# Fitting a minibinder to a MaoC-like domain

How can a small protein cover greasy side chains while satisfying the polar groups between them? That is the problem posed by this site on a MaoC-like domain-containing protein from Chloroflexota, where helices, strands and loops bring aromatic, aliphatic, polar and charged residues together.

Target sequence: MSQVYFEDLEPGDEVGPLPKTPTREQIREYASLSTLSQGRFSSDEDAKGEGLQGMIVPGNMSMSFLSQLLTDWAGPEGHVAKLEVNFRRMVNPGDSLECKAMVTDLGEVDGTNRVTLDAYIENQDGERPVQGIAEVILPNR

Starting minibinder, 93 residues: MIEEIKEIIRKVLKKRGVKPIKKIKARYSKENGVYTFKLFRDDKVRYVLFFDKDGDFIANASPDDISDFLVGAAIAKALRDFFKENKATIKLE

Folding the sequences together gives this model.
Amino acid sequence: MSQVYFEDLEPGDEVGPLPKTPTREQIREYASLSTLSQGRFSSDEDAKGEGLQGMIVPGNMSMSFLSQLLTDWAGPEGHVAKLEVNFRRMVNPGDSLECKAMVTDLGEVDGTNRVTLDAYIENQDGERPVQGIAEVILPNR
Amino acid sequence: MIEEIKEIIRKVLKKRGVKPIKKIKARYSKENGVYTFKLFRDDKVRYVLFFDKDGDFIANASPDDISDFLVGAAIAKALRDFFKENKATIKLE
Repeated sequence: MSQVYFEDLEPGDEVGPLPKTPTREQIREYASLSTLSQGRFSSDEDAKGEGLQGMIVPGNMSMSFLSQLLTDWAGPEGHVAKLEVNFRRMVNPGDSLECKAMVTDLGEVDGTNRVTLDAYIENQDGERPVQGIAEVILPNR
Repeated sequence: MIEEIKEIIRKVLKKRGVKPIKKIKARYSKENGVYTFKLFRDDKVRYVLFFDKDGDFIANASPDDISDFLVGAAIAKALRDFFKENKATIKLE
């Protein structure tokens, strides 16, 4: 198990990729567990009835993919303090996703080592359906 | 309340046939209004759960695979239901 330390980082450092290919069954189970009842998370037929081209991945599921990326990178002593994203495009079952982040800023405030990152999910077409900003607290060596 | 949270997690994991959690680390960020629960099975974190200040579920993470991801979501649902019943008073101990 590796730990990332604040002193070892520079702006431009990359995190990931973390690949994800959500299936219809996984989306249904996640939506059920998240109490999301809209038909767009249940079937293509229901999603089309809501005006979409097909079933979609819930936003909080996509956000959780980015949370996994950052948590795995930050290590056991790290802490994901903030993740704010914009949902720019729909994510569909079977999309080949890559979760990625890049360090954009490093700061120390009152002994708290804060890393700011651009965080995003890129699809098979090179689009970014999910994009945002994260803050991670990391230990000193 | 941490003992009640441990019991809820134990029941969810038992129902799904998953090994129990050994340790919980919980934190609250006043700046961001977010509760974070790290659940360890051994020395490895297995689930990370994020809730807002009102006890609503934000997201979950698992460093390993999709099956742990969905187990984490099940835990999050159970904890959210507990927090709602207790009017979102989350006490970390």

All structures and binding effects described here are inferred by computation, not observed in experiments. Each design mutates the best binder so far, called the working design, and is compared with it. Mutations always refer to the binder.

## Design 1

Is binding better after R27L, K38Q and I58V, or not?

Prediction: No, it is expected to be worse. These mutations remove positive charges from the binder's first and second strands and trim a side chain on its fourth. Neither this design nor the starting one can be placed reliably on the target, so contacts offer no explanation. The starting sequence remains the working design.

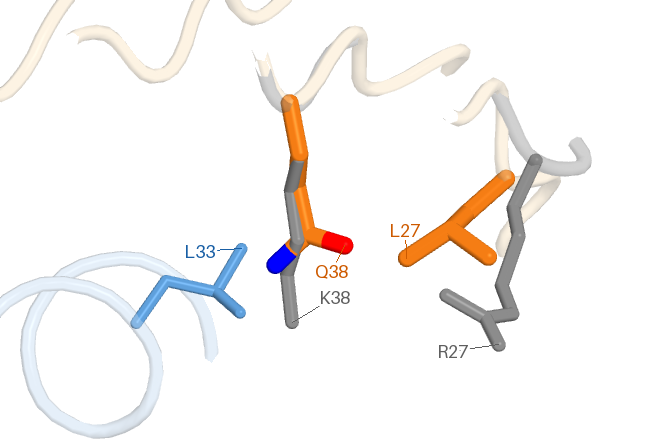
K38Q and R27L near target Leu33, with the old binder laid onto the new pose, old side chains in gray, new ones in orange and the target in blue. These views use one predicted model apiece and draw its polar contacts as dashes; the text follows the consensus of the predictions, so the two can differ.

## Design 2

Would K23E and F50W help or hurt the interaction?

Prediction: They should help. The binder now takes a defined position, with Trp50 on its third strand resting against target Ser67 and Val80. Binder Glu23, on the first strand, has no lasting contact, so the larger ring is the likelier contributor, though neither mutation is tested alone. Both are carried forward.

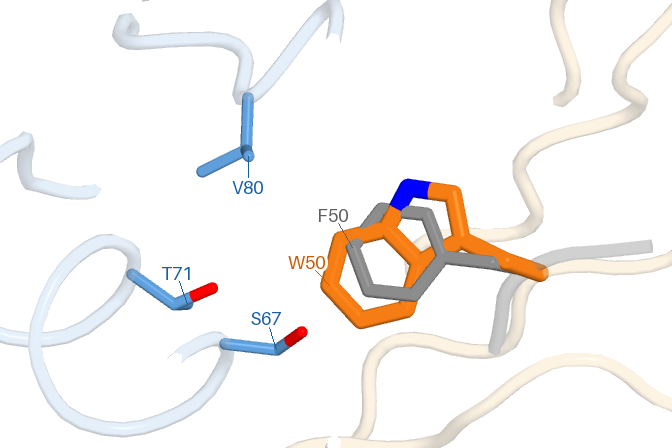
F50W with target Ser67, Thr71 and Val80.

## Design 3

What binding outcome is expected from K38L, L70W and R80S?

Prediction: Likely much weaker than the working design. The modelled complex becomes uncertain. Leucine cannot reproduce the hydrogen bonds from binder Lys38 to the backbone of target Pro76 and Gly78. On the binder's second helix, tryptophan may crowd target Glu29 and Tyr30, where leucine sat, and serine may fall short of target Thr35, which arginine reached. None is kept.

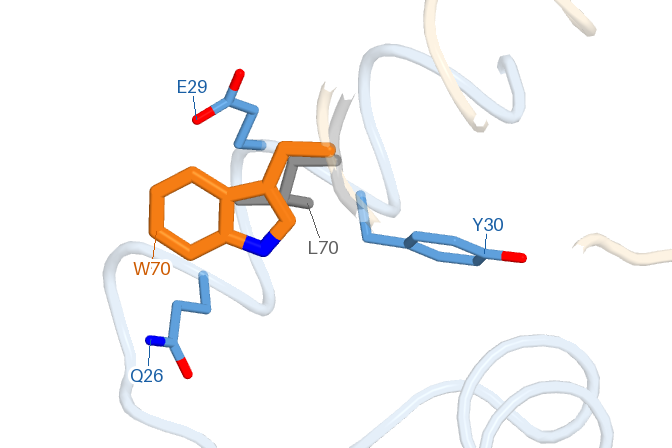
L70W laid onto the earlier pose, with target Gln26, Glu29 and Tyr30.

## Design 4

Are R27L and F69Y likely to hurt the interaction?

Prediction: Yes, they probably hurt it. In the working design, Arg27 lies against target His79 and hydrogen-bonds to it, while Phe69, on the binder's second helix, nestles among target Tyr30, Met61, Ser64 and Phe65. The mutant has no dependable placement, perhaps because it loses that bond or buries a hydroxyl. Both mutations are dropped.

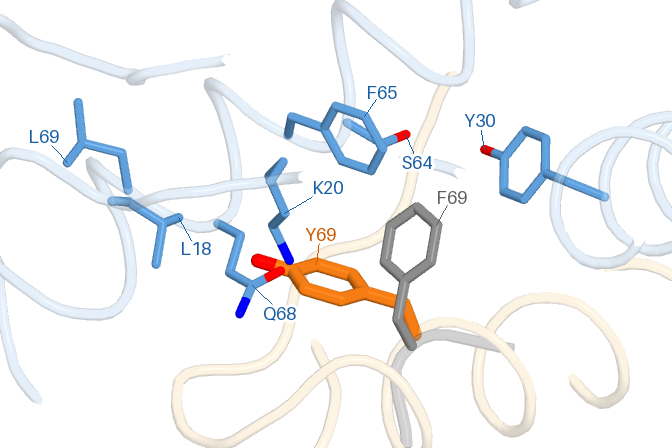
F69Y laid onto the earlier pose, with target Tyr30, Ser64, Phe65 and Gln68.

## Design 5

Is binding better after F57Y and N60S, or not?

Prediction: No, it is computed to be far worse. Binder Phe57, in a loop, leans on target Tyr30. Binder Asn60, on the fourth strand, hydrogen-bonds to that tyrosine and, through backbone, to target Ser64. No convincing complex survives the mutations, possibly because serine is too short to replace the amide. The working design stands.

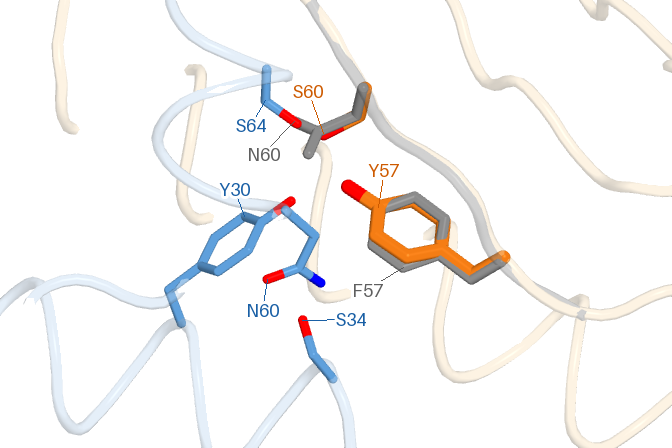
F57Y and N60S laid onto the earlier pose, with target Tyr30, Ser34 and Ser64.

## Design 6

Would A59M help or hurt the interaction?

Prediction: It should help greatly. Alanine at this fourth-strand position meets only target Ser64, whereas methionine also reaches target Met63, Ser67 and Leu83. Neighbouring binder Asn60 gains a backbone hydrogen bond to target Ser67. The flexible, nonpolar side chain appears to fill space that alanine leaves empty. A59M joins the working design.

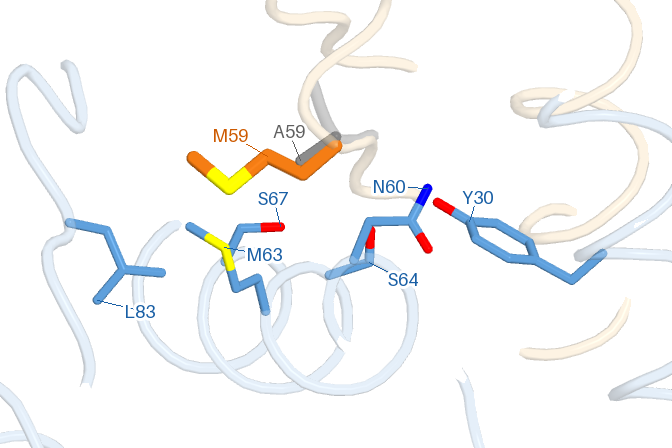
A59M with target Met63, Ser64, Ser67 and Leu83.

## Design 7

What binding outcome is expected from D43V, D64P and I66F?

Prediction: Likely comparable to the working design. Binder loop residue 43 only grazes target Pro76 either way. Proline at loop position 64 removes a like charge near target Asp72, but also a backbone hydrogen bond to it. On the second helix, residue 66 trades glancing contact with target Lys20 and Gln68 for packing against target Gln26 and Met61. Gains and losses may cancel, and nothing is kept.

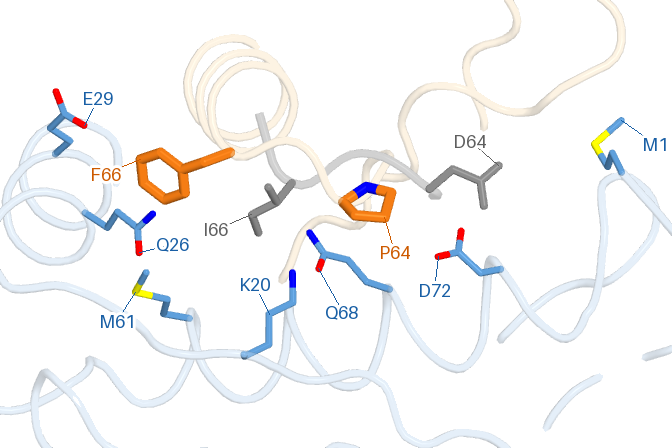
I66F and D64P with target Lys20, Gln26, Met61, Gln68 and Asp72.

## Design 8

Is T36E likely to hurt the interaction?

Prediction: Yes, it probably hurts a great deal. Threonine on the binder's second strand sits against target His79, which glutamate scarcely reaches. Binder Trp50 also loses its hydrogen bond to the backbone of target Val80. This spot seems to suit a compact side chain better than a long, charged one. Threonine stays.

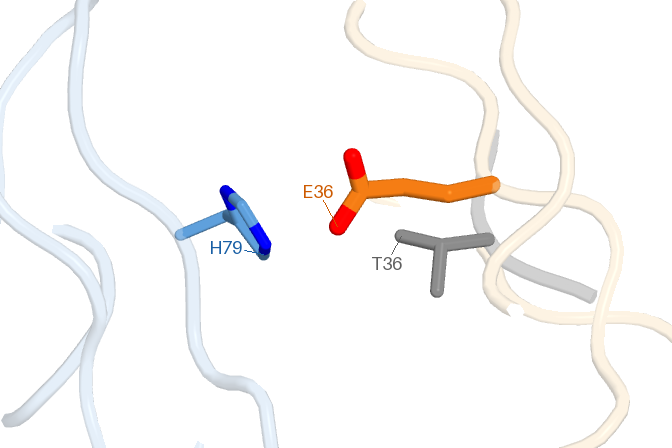
T36E with target His79.

## Design 9

Is binding better after M59N and A73I, or not?

Prediction: No, it is modelled as worse. Binder Asn59 hydrogen-bonds to target Ser67 but gives up target Met63 and Leu83, and binder Asn60 loses its backbone bonds to target Ser64 and Ser67. On the second helix, isoleucine adds target Glu29 to alanine's contacts with Tyr30 and Leu33. Lost nonpolar packing at position 59 is a plausible cause, consistent with design 6. Neither mutation is kept.

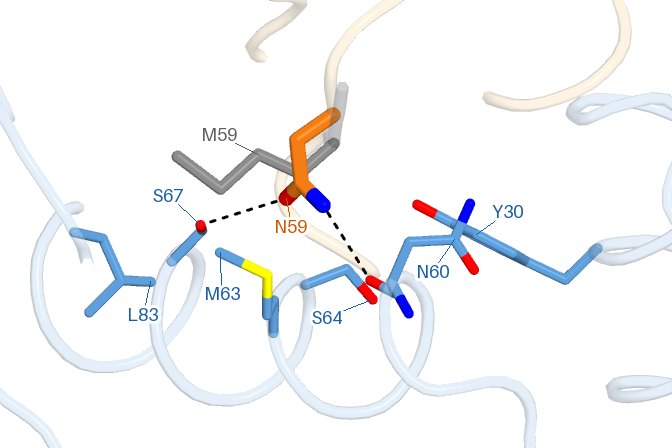
M59N with target Met63, Ser64, Ser67 and Leu83.

## Design 10

Would R16V, E31D and L70Y help or hurt the interaction?

Prediction: They should hurt badly. The binder's placement becomes unreliable. Valine on its first helix cannot form arginine's salt bridge with target Glu29, and a shorter acid at loop position 31 may miss glutamate's partner, target Arg114. Tyrosine also adds bulk beside target Glu29 and Tyr30. These effects cannot be separated, and all three mutations are dropped.

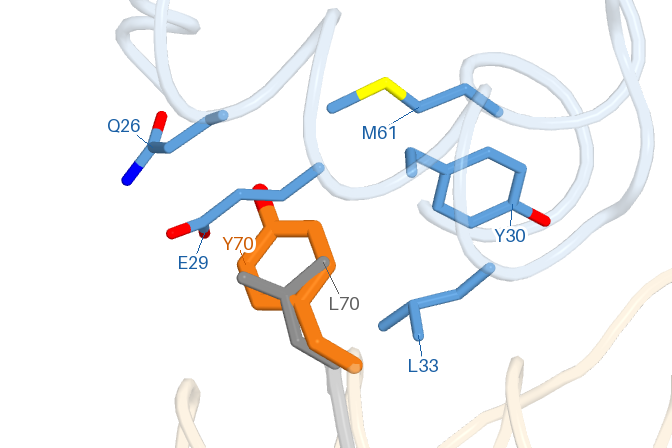
L70Y with target Gln26, Glu29, Tyr30 and Leu33.

## Design 11

What binding outcome is expected from F40Y and D65E?

Prediction: Likely weaker than the working design. On the binder's second strand, Tyr40 turns a faint contact with target Pro76 into a hydrogen bond to its backbone. Binder loop residue 65 loses only a marginal contact with target Gln68. The contacts do not explain the decline. The working design is unchanged.

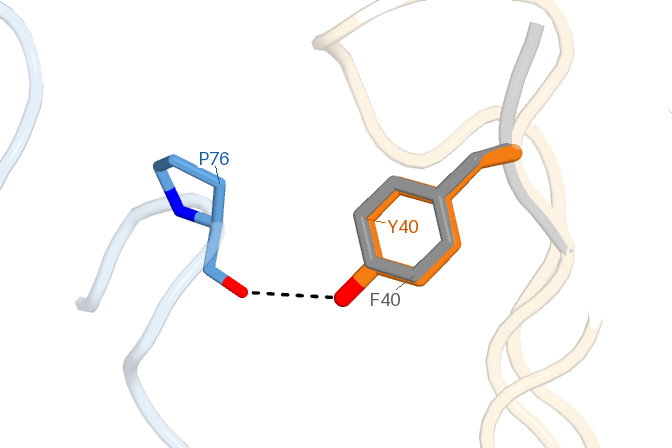
F40Y with target Pro76.

## Design 12

Are R27Y, F69W and L70Y likely to hurt the interaction?

Prediction: Yes, a large loss is expected. Binder Tyr27 still meets target His79. Binder Trp69, however, exchanges target Ser64 and Phe65 for Gln26 and Glu29, while binder Tyr70 exchanges target Tyr30 for Gln26. The backbone bond from binder Asn60 to target Ser64 also disappears. The larger rings may prevent the helix from seating properly, despite new contacts elsewhere. None is kept.

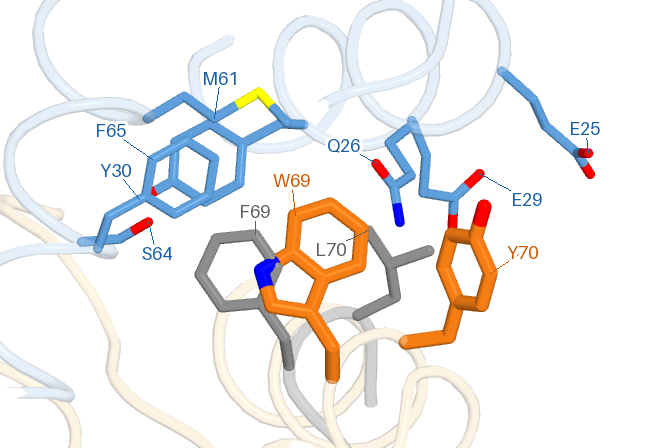
F69W and L70Y with target Gln26, Glu29, Tyr30, Ser64 and Phe65.

## Design 13

Is binding better after I9A, F69L and L70I, or not?

Prediction: Yes, it is expected to be better. Binder Leu69 keeps target Tyr30, Ser64 and Phe65 while releasing Met61, and binder Ile70 meets target Gln26 and Glu29. Position 9, on the first helix, stays clear of the target. Binder Asp64 gains backbone hydrogen bonds to target Lys20 and Gln68, and binder Asn60 adds a bond to target Ser64. A slimmer helix face may let these neighbours settle closer. All three mutations are carried forward.

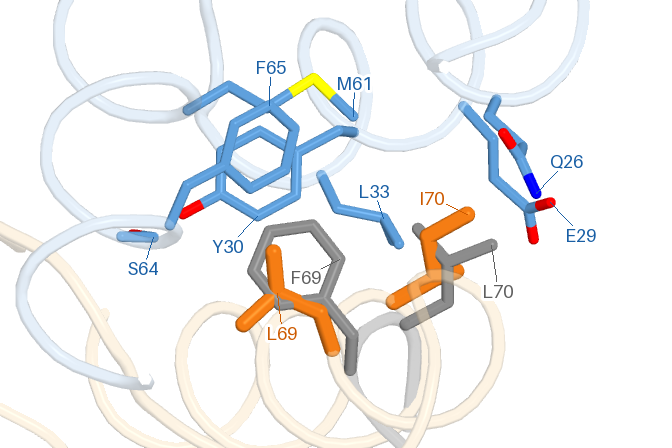
F69L and L70I with target Gln26, Glu29, Tyr30, Ser64 and Phe65.

## Design 14

Would W50L, N60S and I66L help or hurt the interaction?

Prediction: They should hurt severely. No trustworthy complex emerges. Leucine lacks the ring NH with which binder Trp50 can bond to the backbone of target Val80. Serine may not span binder Asn60's links to target Tyr30 and Ser64. I66L reshapes a side chain now fitted against target Lys20, Pro22, Gln26 and Phe65. Any could contribute, and none is kept.

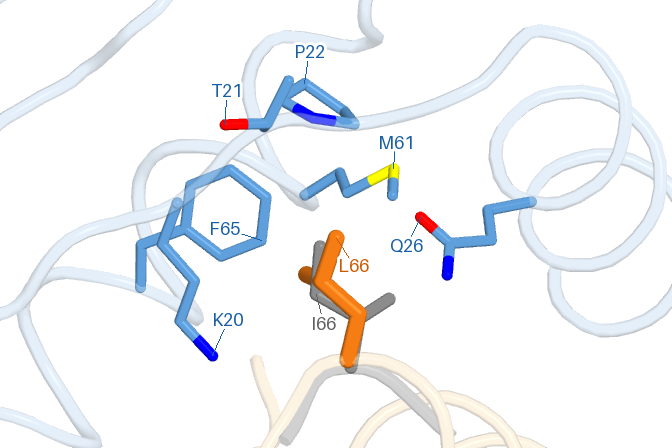
I66L with target Lys20, Pro22, Gln26 and Phe65.

## Design 15

What binding outcome is expected from L69F?

Prediction: Likely much weaker than the working design. Phenylalanine regains target Met61, but the binder loop holding Ser62 and Asp64 loses backbone hydrogen bonds to target Gln68 and Lys20. Binder Asp64 also comes near the like charge of target Asp72. This lone reversal isolates leucine's value and suggests that extra bulk here displaces the loop. Leucine stays.

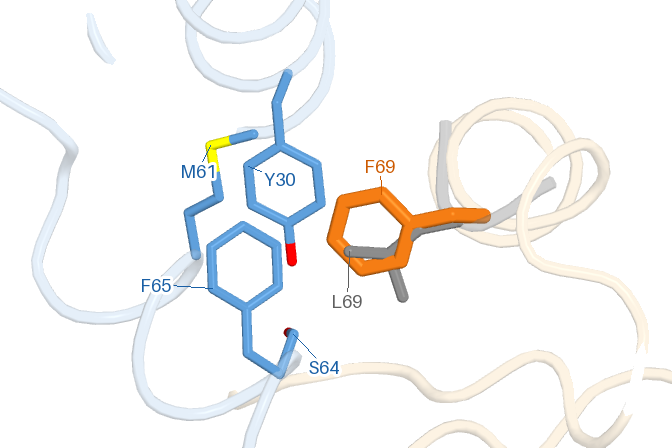
L69F with target Tyr30, Met61, Ser64 and Phe65.

## Design 16

Is S67D likely to hurt the interaction?

Prediction: No, it probably stays about the same. Serine on the binder's second helix only brushes target Gln26, whereas aspartate hydrogen-bonds to it. The bond may merely repay the cost of taking water away from these polar groups. The mutation is not adopted.

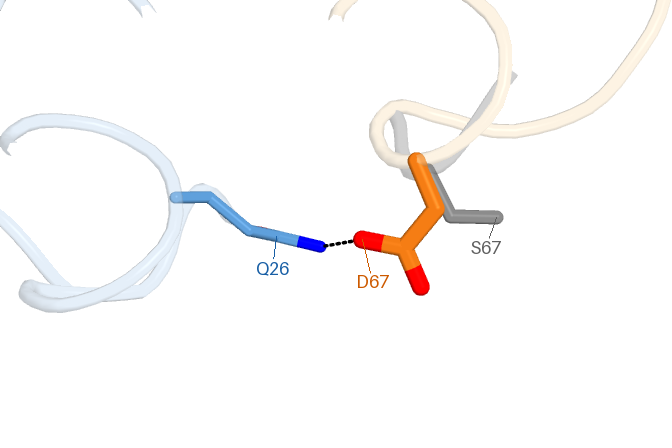
S67D with target Gln26.

## Design 17

Is binding better after R27M and S67D, or not?

Prediction: Not better; it is computed to be about unchanged. Binder Asp67 again bonds to target Gln26, and methionine lies against target His79 as arginine does. Read alongside design 16, this suggests that position 27 can do without its charge. The working design is retained.

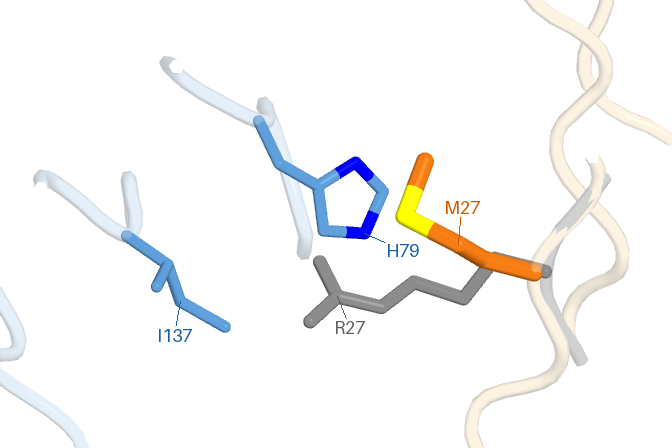
R27M with target His79 and Ile137.

## Design 18

Would R27Q, E31D and L69K help or hurt the interaction?

Prediction: They should hurt considerably, leaving no well-defined complex. Lysine would bring a charge to leucine's place beside target Tyr30 and Phe65, which is probably costly. The other mutations may disturb packing against target His79 and the salt bridge with target Arg114, so the cause remains uncertain. None is kept.

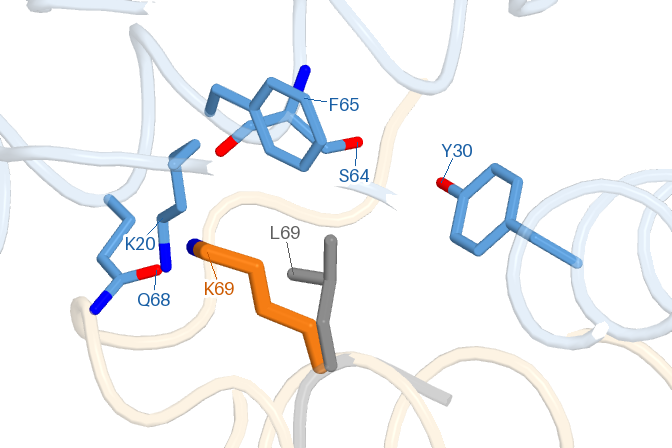
L69K laid onto the earlier pose, with target Tyr30, Ser64 and Phe65.

## What this target wants

The best overall is design 13, which carries I9A, K23E, F50W, A59M, F69L and L70I. It is predicted to bind far better than the start, with a confidently modelled interface.

Final sequence: MIEEIKEIARKVLKKRGVKPIKEIKARYSKENGVYTFKLFRDDKVRYVLWFDKDGDFIMNASPDDISDLIVGAAIAKALRDFFKENKATIKLE

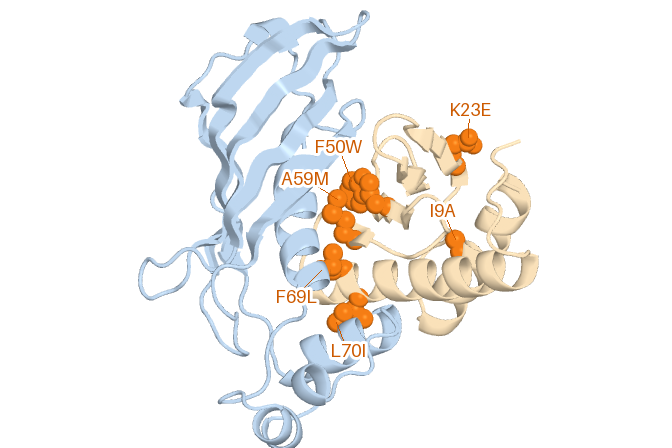
The final complex, with the target in pale blue, the binder in pale orange and side chains that differ from the start as orange spheres.

The predictions favor nonpolar side chains sized to their sites. Methionine at binder position 59 reaches target Met63 and Leu83, and leucine at 69 fits against target Tyr30 and Phe65. Tryptophan at 50 both covers target Val80 and bonds to its backbone, while isoleucines at 66 and 70 extend the helix's packing.

They also favor preserving the surrounding polar network: binder Asn60 bonded to target Tyr30, Ser64 and Ser67, and the backbone of binder residues 62 to 64 bonded to target Gln68 and Lys20. Compact Thr36 on the binder suits target His79, while position 27 accepts arginine or methionine. Binder Lys38 bonds to a target loop's backbone, and binder Arg16 and Glu31 pair with target Glu29 and Arg114, although these three are mutated only alongside others.

The predictions argue most directly against alanine at binder position 59, glutamate at 36 and phenylalanine at 69. With less certainty, they disfavor other rings or a charge at 69, large rings at 70, asparagine at 59, and shorter side chains at 31 and 60. An added contact is no assurance of better computed binding, especially when it costs backbone hydrogen bonds nearby.